# A nanobody against a deazaflavin-dependent oxidoreductase

The target was a deazaflavin-dependent oxidoreductase (nitroreductase family, Terrabacteria group), or possibly one domain of it.

Target sequence: MPVIELTTIGRKSGQERAVLLTSPLQEGDTLVVVASRGGDDHHPAWYLNLVQNPQVGVVLKGQPKQQMTARVATSAERERMWPTVTATYKGYAGYQSKTDREIPLVLLEPIS

Starting nanobody, numbered sequentially: QVQLVESGGGLVQAGDSLRLACAASGITFSTYSMGWFRQAPGKEREYIARILNDGITTYYADSVKGRYTISRDNAKNTAYLQMNSLKPEDTANYYCAAQAWVRVYGSVKLRSYWGQGTQVTVSS

Predicted structure:
């Protein structure tokens, strides 16, 4: 699983907020990330930020930071992707079992 | 030099409407997302509305959803915030912001500009 640095715009501050994430699935140049927060009942801050401000910065494997558009996977997309996501890292199934919230998948799509 | 100038604030009564405007100069307006923040005395700044440079994609804080509408007119380099059904808790300084990811040496950086703010006071 590649590691990325995701930079979101803070939903209160309007300033850059960076986190390190793994991407368990890629579809072309789209990176899929998991808003698991280790199975916590609350969404991670980076997820809440990108829902409000979907223009994000992404650093992949030491490459220069690139702008991407974040989008929350639809229910159909999540249903399709989840088997691959959990096959790549079984811990995501464990995280989902710890909470009643449906852990979102987020698609980081290139700007065209 | 970049300037964002807010206008349209004032003193109104609960239930009233106001329309804020943010006139921008010194930027390529159509490449920036526009947003509105507010800050009441003693409170943290709150990002309340955003419209992307496509002029279509918008986002609102839950506290204002359904009451506020953000829009933009790229020909006039101006963003607007229509505020309806105002409540005393909407009393704040309202700031516009222009933000874009800009390319610098093959990388991108978030470039941000903020206005000076316009006061909105809603009396009961």
């Amino acid at each position: 699983m590649p590691v990325i640095e995701l930079t979101t715009i803070g939903r209160k501050s309007g300033q850059e907020r960076a986190v390190l994430l793994t991407s368990p699935l890629q579809e072309g140049d789209t990176l899929v990330v998991v808003a698991s927060r280790g199975g916590d009942d609350h969404h991670p801050a980076w997820y809440l930020n990108l829902v409000q401000n979907p223009q994000v910065g992404v650093v992949l494997k030491g490459q220069p930071k690139q702008q991407m558009t974040a989008r929350v996977a639809t229910s159909a997309e999540r249903e399709r992707m989840w088997p691959t996501v959990t096959a790549t890292y079984k811990g995501y199934a464990g995280y989902q079992s710890k909470t009643d919230r449906e852990i979102p998948l987020v698609l980081l799509e290139p700007i065209s | 030099q970049v300037q964002l100038v807010e206008s349209g604030g004032g003193l109104v009564q609960a239930g009233d409407s106001l329309r804020l405007a943010c006139a921008a100069s010194g930027i390529t307006f159509s490449t920036y997302s526009m947003g509105w923040f507010r800050q009441a005395p003693g409170k943290e700044r709150e990002y309340i509305a955003r419209i992307l440079n496509d002029g279509i994609t918008t986002y609102y804080a839950d506290s204002v959803k359904g009451r506020y509408t953000i829009s933009r007119d790229n020909a006039k380099n101006t963003a607007y915030l229509q505020m309806n059904s105002l409540k005393p808790e909407d009393t704040a300084n309202y700031y516009c912001a222009a933000q874009a990811w800009v390319r610098v040496y093959g990388s991108v950086k978030l470039r941000s500009y903020w206005g000076q703010g316009t006061q909105v006071t809603v009396s009961s």

Every structure and binding outcome described here came from computation rather than experiment.

## Round 1: arginine 103 to glutamate

Arg103, in the binder's CDR3, hydrogen-bonded to target Gln66. With glutamate there, the design was predicted to bind more weakly and was set aside. Glu103 made no lasting contact, and binder Val108 lost its packing against target Gln67. The shorter, oppositely charged side chain probably could not replace arginine as a hydrogen-bond donor.

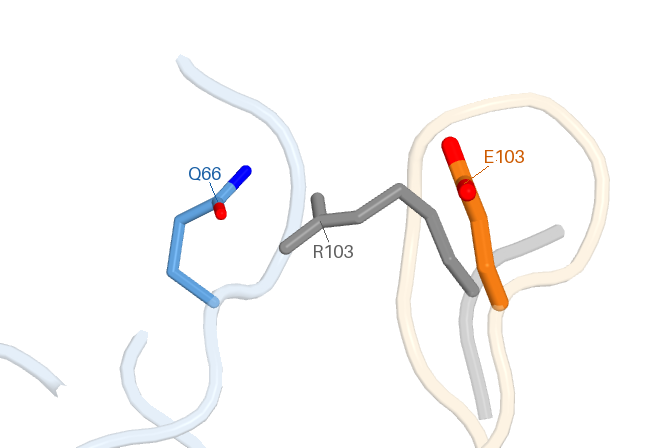
Arginine 103 to glutamate beside target Gln66, with the old side chain gray, the new one orange and target residues blue. Dashes in these pictures mark polar contacts in a single prediction; the text follows the consensus of the predictions, so the two can differ.

## Round 2: serine 107 to glycine

The binder's Ser107, also in CDR3, hydrogen-bonded to the backbone of target Lys65. Glycine left predicted binding about the same, and the parent stayed. Gly107 only grazed target Pro64 and Lys65, suggesting that the serine's bond was dispensable.

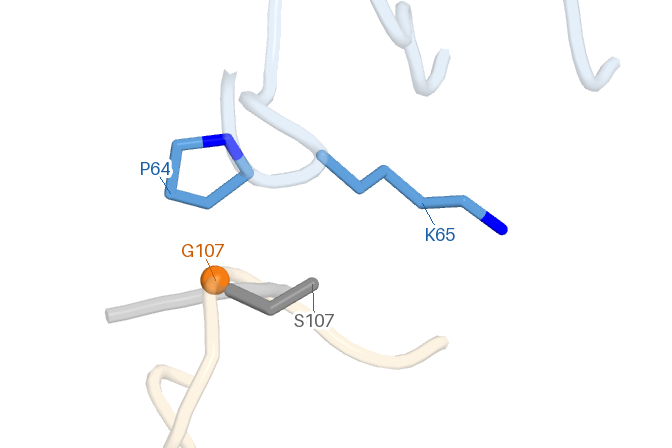
Serine 107 to glycine, with target Pro64 and Lys65.

## Round 3: serine 112 to aspartate

Binder Ser112, late in CDR3, brushed target Gly14. Predicted binding hardly changed, so the parent was retained. Asp112 found no steady partner. Binder Arg50 gained a hydrogen bond to the backbone of target Gln52, while binder Leu110 lost its backbone bond to target Glu16, changes that may have offset each other.

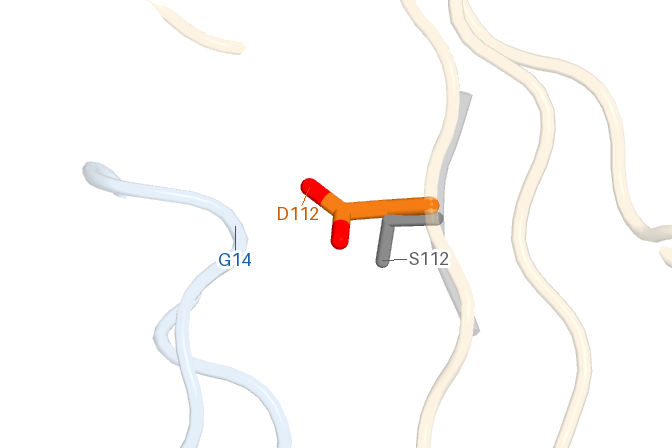
Serine 112 to aspartate, with target Gly14.

## Round 4: tyrosine 59 to glutamine and valine 108 to isoleucine

The binder's CDR2 Tyr59 lay against target Val51, Gln52 and Pro54. Its Val108 packed along target Lys65, Gln66 and Gln67, with a backbone-to-backbone hydrogen bond to Lys65.

The pair was predicted to bind more weakly and was dropped. Gln59 traded its packing for a hydrogen bond to the Val51 backbone, and Ile108 kept its packing but lost the backbone bond. Either loss could have been responsible.

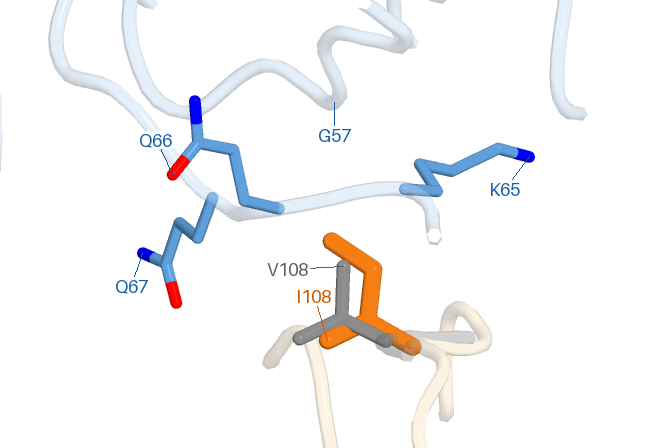
Valine 108 to isoleucine, with target Gly57, Lys65, Gln66 and Gln67.

## Round 5: tyrosine 59 to phenylalanine

This edit removed the hydroxyl from binder Tyr59, which rested on target Val51, Gln52 and Pro54. The design was predicted to bind about as tightly as the parent, which remained. Phe59 still covered Val51 and Gln52, so the hydroxyl apparently contributed little.

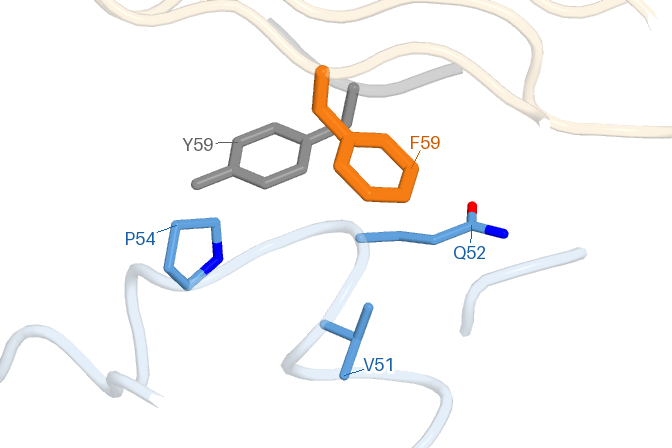
Tyrosine 59 to phenylalanine, with target Val51, Gln52 and Pro54.

## Round 6: glutamine 99 to phenylalanine

Gln99, in the binder's CDR3, hydrogen-bonded to the backbone of target Gly14. The phenylalanine variant was predicted to bind more tightly and became the parent.

Phe99 packed against target Ile9 and Gly14, and binder Arg50 gained a bond to the backbone of target Gln52. Glycine leaves its backbone accessible to a flat ring, and covering the neighboring isoleucine probably repaid the lost hydrogen bond.

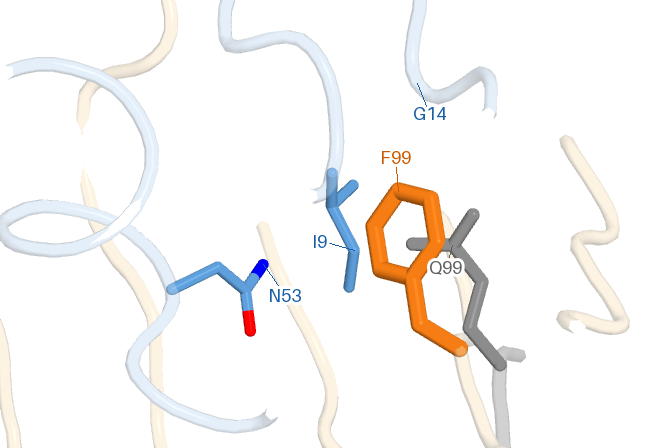
Glutamine 99 to phenylalanine, with target Ile9, Gly14 and Asn53.

## Round 7: serine 107 to tyrosine

A large aromatic residue replaced binder Ser107, the partner of the target's Lys65 backbone. Predicted binding weakened, and serine stayed. Tyr107 packed on target Pro64 and Lys65, but binder Trp101 lost contact with target Glu16. Since glycine had been tolerated, bulk disturbing CDR3 was a likelier cause than the missing bond.

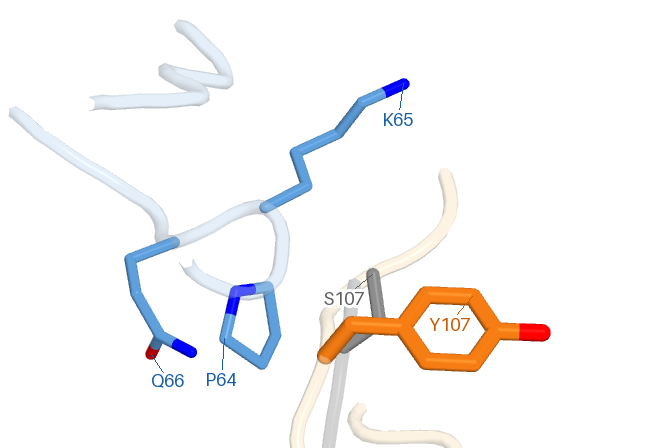
Serine 107 to tyrosine, with target Pro64, Lys65 and Gln66.

## Round 8: asparagine 53 to serine and tyrosine 59 to leucine

In the binder's CDR2, Asn53 skimmed target Gln55, while Tyr59 now hydrogen-bonded to and packed on target Gln52. The combination was predicted to bind far more weakly and was discarded. It could not be placed reliably on the target, leaving no contacts to interpret.

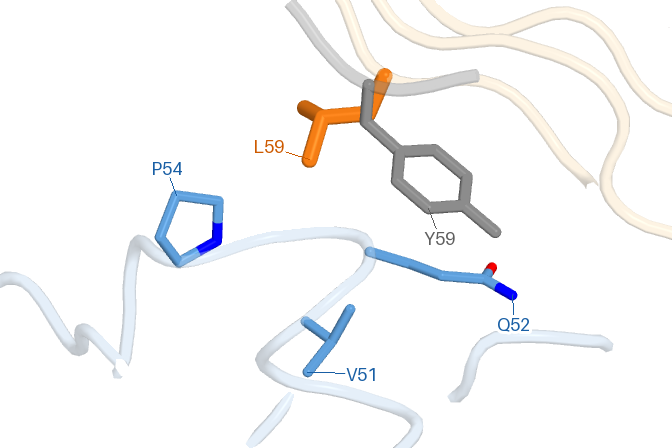
Tyrosine 59 to leucine, with target Val51, Gln52 and Pro54.

## Round 9: asparagine 53 to serine

Binder Asn53, with its faint contact to target Gln55, was next changed alone. This design was predicted to bind more weakly, and the parent stood. Ser53 had no stable target contact. The contacts did not explain the decline, though asparagine may have helped shape CDR2.

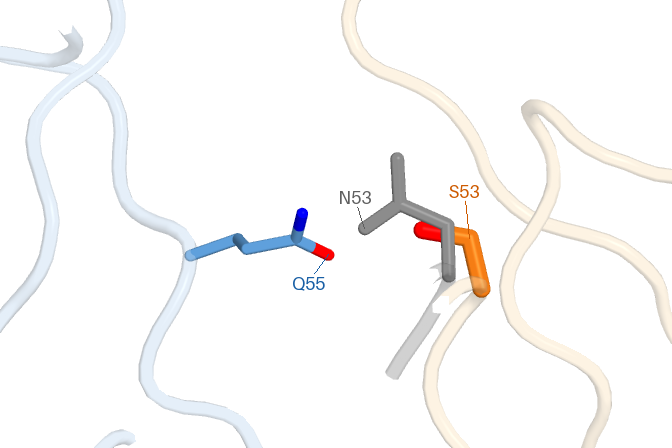
Asparagine 53 to serine, with target Gln55.

## Round 10: arginine 50 to methionine and phenylalanine 99 to isoleucine

The binder's CDR2 Arg50 bonded to the backbone of target Gln52 and packed on Pro54, and its Phe99 covered target Ile9 and Gly14. Predicted binding fell sharply, and neither edit was kept. No trustworthy binding arrangement emerged, so losing the arginine could not be separated from losing the ring.

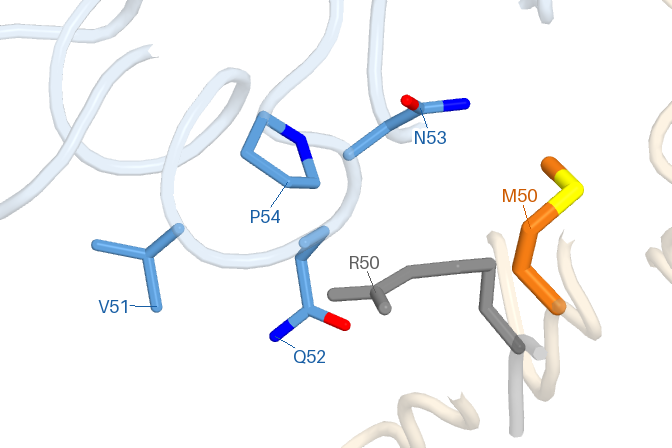
Arginine 50 to methionine, with target Val51, Gln52, Asn53 and Pro54.

## Round 11: leucine 52 to phenylalanine

Leu52, in the binder's CDR2, sat against target Pro54 and Gln55. With phenylalanine, the design was predicted to bind much more weakly and was rejected. The ring touched the same residues, but binder Arg50 moved from the target's Gln52 backbone to Asn53, and binder Trp101 lost target Glu16. The extra bulk probably displaced its neighbors.

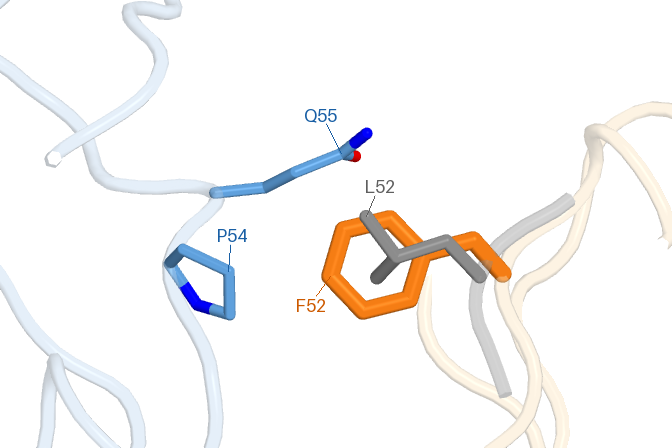
Leucine 52 to phenylalanine, with target Pro54 and Gln55.

## Round 12: arginine 50 to tyrosine

Binder Arg50 reached past target Pro54 to the backbone of Gln52. Tyrosine was predicted to make binding far weaker, so arginine remained. Tyr50 instead bonded to and packed on target Asn53, while binder Leu52 lost target Pro54. A rigid ring apparently could not reproduce arginine's flexible reach to the backbone at the end of the target's helix.

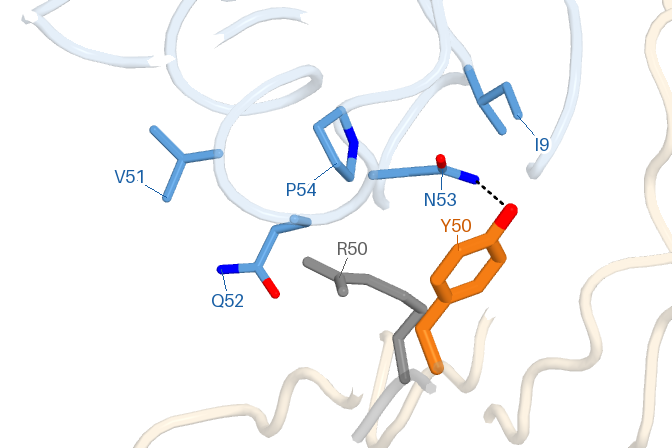
Arginine 50 to tyrosine, with target Ile9, Val51, Gln52, Asn53 and Pro54.

## Round 13: arginine 50 to tyrosine and phenylalanine 99 to leucine

These edits replaced the binder's Arg50, bonded to target Gln52, and Phe99, lying on target Ile9 and Gly14. The design was predicted to bind far more weakly than the parent, which was kept. Tyr50 again engaged target Asn53, and Leu99 made only glancing contacts. Tyrosine alone had caused a large decline, leaving leucine's share uncertain.

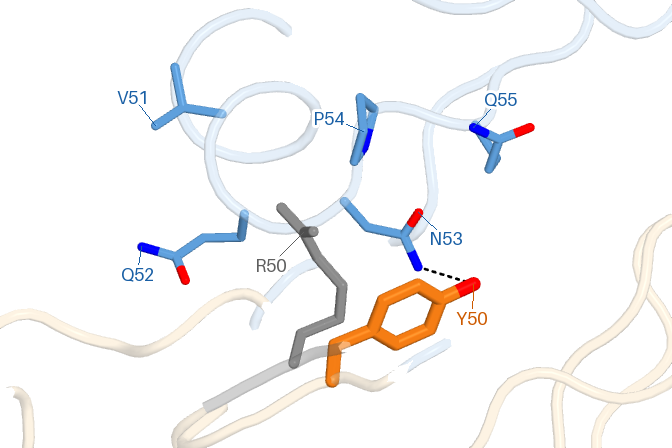
Arginine 50 to tyrosine, with target Val51, Gln52, Asn53, Pro54 and Gln55.

## Round 14: threonine 57 to serine and lysine 109 to arginine

The binder's CDR2 Thr57 had no steady target contact, and its CDR3 Lys109 lightly touched target Glu16. Together the edits were predicted to bind more tightly, and both entered the new parent.

Ser57 stayed clear of the target, whereas Arg109 formed a salt bridge with Glu16. Arginine's broad guanidinium group pairs well with a carboxylate, making this the plausible explanation, although neither edit was tested alone.

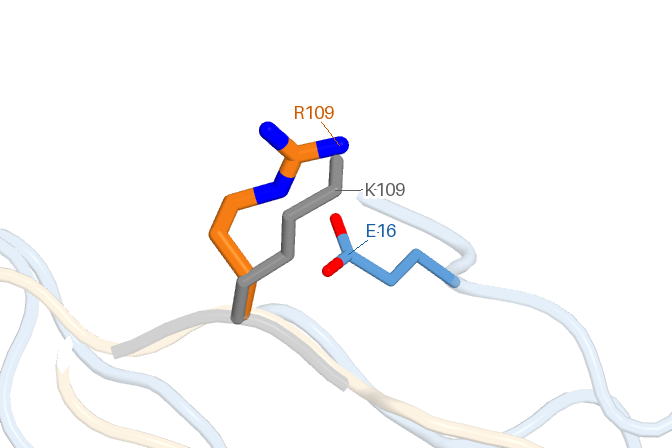
Lysine 109 to arginine, with target Glu16.

## Round 15: arginine 103 to glycine and serine 107 to proline

Binder Arg103 and Ser107 hydrogen-bonded to target Gln66 and the Lys65 backbone, respectively. Much weaker binding was predicted, and the parent was unchanged. The model gave no dependable placement. Glycine loosens a backbone and proline constrains it, so either might have reshaped CDR3.

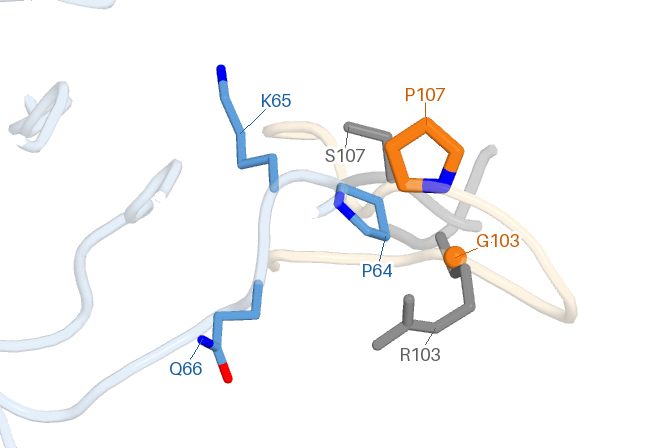
Serine 107 to proline and arginine 103 to glycine, with target Pro64, Lys65 and Gln66.

## Round 16: phenylalanine 99 to leucine and leucine 110 to methionine

Binder Phe99 covered target Ile9 and Gly14. In the same loop, Leu110 packed on target Ile9, Gln15 and Glu16, bonding to Glu16 through its backbone.

This pair was predicted to bind far more weakly and was abandoned. Met110 preserved the leucine's contacts, but Leu99 lost Ile9, and binder Arg109 lost its salt bridge. That cast suspicion on removing the ring without clearing methionine.

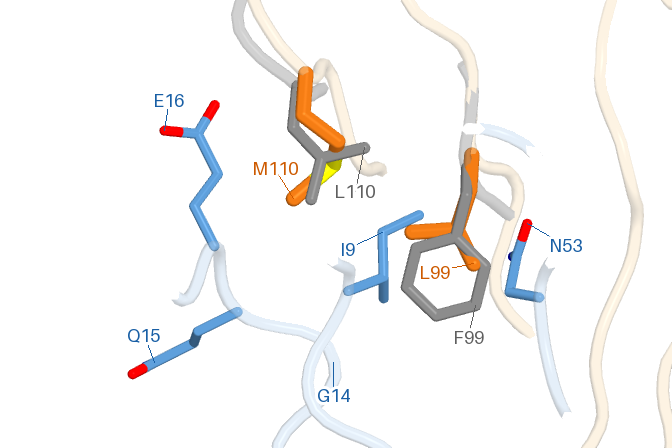
Leucine 110 to methionine and phenylalanine 99 to leucine, with target Ile9, Gly14, Gln15, Glu16 and Asn53.

## Round 17: tyrosine 59 to leucine

In the current parent, binder Tyr59 packed only on target Gln52. Leucine was predicted to tighten binding and was carried forward.

Leu59 packed on both Val51 and Gln52 of the target's helix, and binder Arg50 added a bond to the Val51 backbone, although framework Tyr47 lost target Arg11 and Asn53. A compact hydrophobic side chain probably let CDR2 settle better against the helix. In round 8, the accompanying serine 53 or the earlier parent may have masked this benefit.

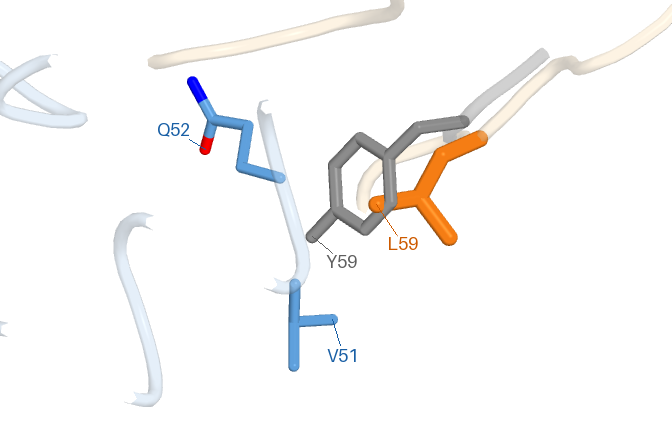
Tyrosine 59 to leucine, with target Val51 and Gln52.

## Round 18: arginine 50 to isoleucine

Binder Arg50 now bonded to the backbones of target Val51 and Gln52. The isoleucine variant was predicted to bind much more weakly and was not adopted. Ile50 merely packed on target Asn53, binder Leu59 lost Val51, and the Arg109 salt bridge disappeared. As with tyrosine, losing a long hydrogen-bond donor seemed to unsettle the wider interface.

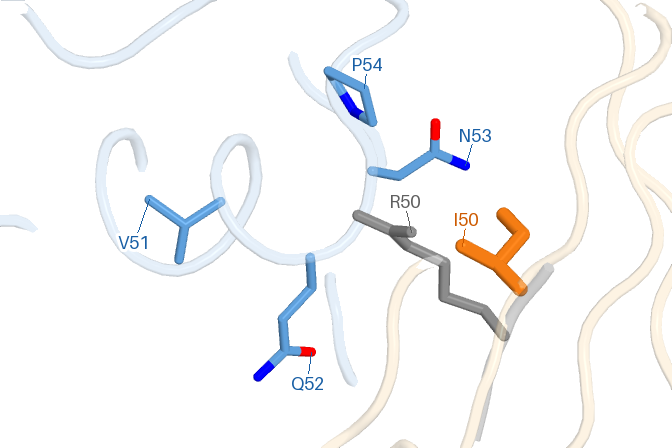
Arginine 50 to isoleucine, with target Val51, Gln52, Asn53 and Pro54.

## Round 19: serine 107 to methionine

Binder Ser107 still bonded to the backbone of target Lys65. Methionine brought a steep drop in predicted binding, and the parent was retained. Met107 made no lasting contact, binder Val108 lost its backbone bond to Lys65, and binder Arg109 left target Glu16. Again, a large residue here appeared to disturb CDR3.

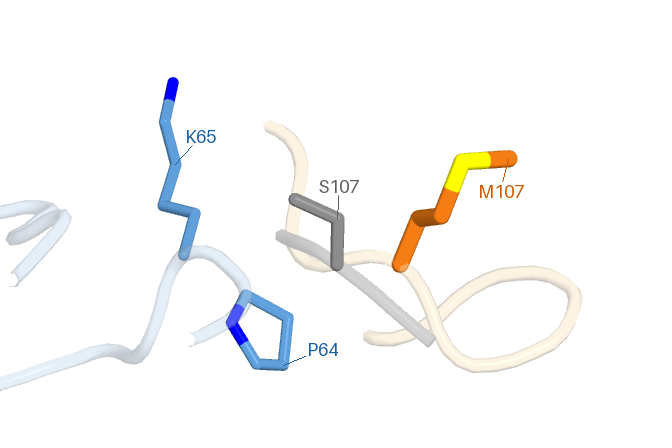
Serine 107 to methionine, with target Pro64 and Lys65.

## What the target wants from a binder

The best design came from round 17 and carried threonine 57 to serine, tyrosine 59 to leucine, glutamine 99 to phenylalanine and lysine 109 to arginine. It was predicted to bind far more tightly than the starting nanobody, with a confidently modelled interface.

Final sequence: QVQLVESGGGLVQAGDSLRLACAASGITFSTYSMGWFRQAPGKEREYIARILNDGISTLYADSVKGRYTISRDNAKNTAYLQMNSLKPEDTANYYCAAFAWVRVYGSVRLRSYWGQGTQVTVSS

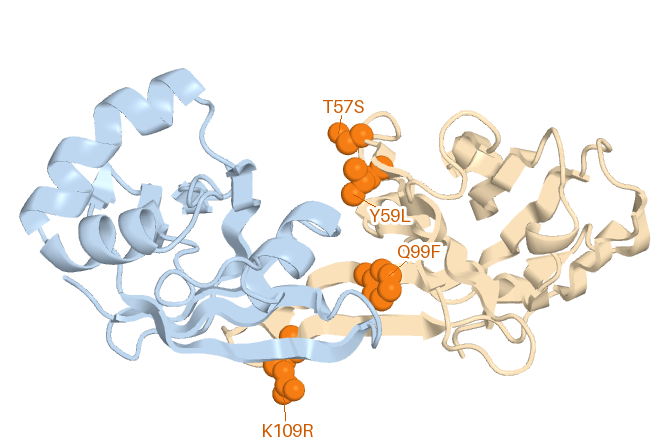
The final complex, with the target pale blue, the binder pale orange and side chains that differ from the start as orange spheres.

In the binder's CDR2, the predictions favored arginine at 50 to bond with the backbone of target Val51 and Gln52, leucine at 59 to pack on those residues, and leucine at 52 against target Pro54.

In CDR3, they favored an aromatic ring at 99 over target Ile9 and Gly14, a small residue at 107 and, less certainly, arginine at 109 facing target Glu16. Binder Trp101, never varied, spread across target Thr7, Glu16, Gln55 to Gly57, and Gln67. Binder Val108 and Leu110 combined packing with backbone bonds to target Lys65 and Glu16, respectively.

The predictions argued against added bulk at binder positions 52 and 107, glutamate at 103, serine at 53, and every replacement tried for Arg50.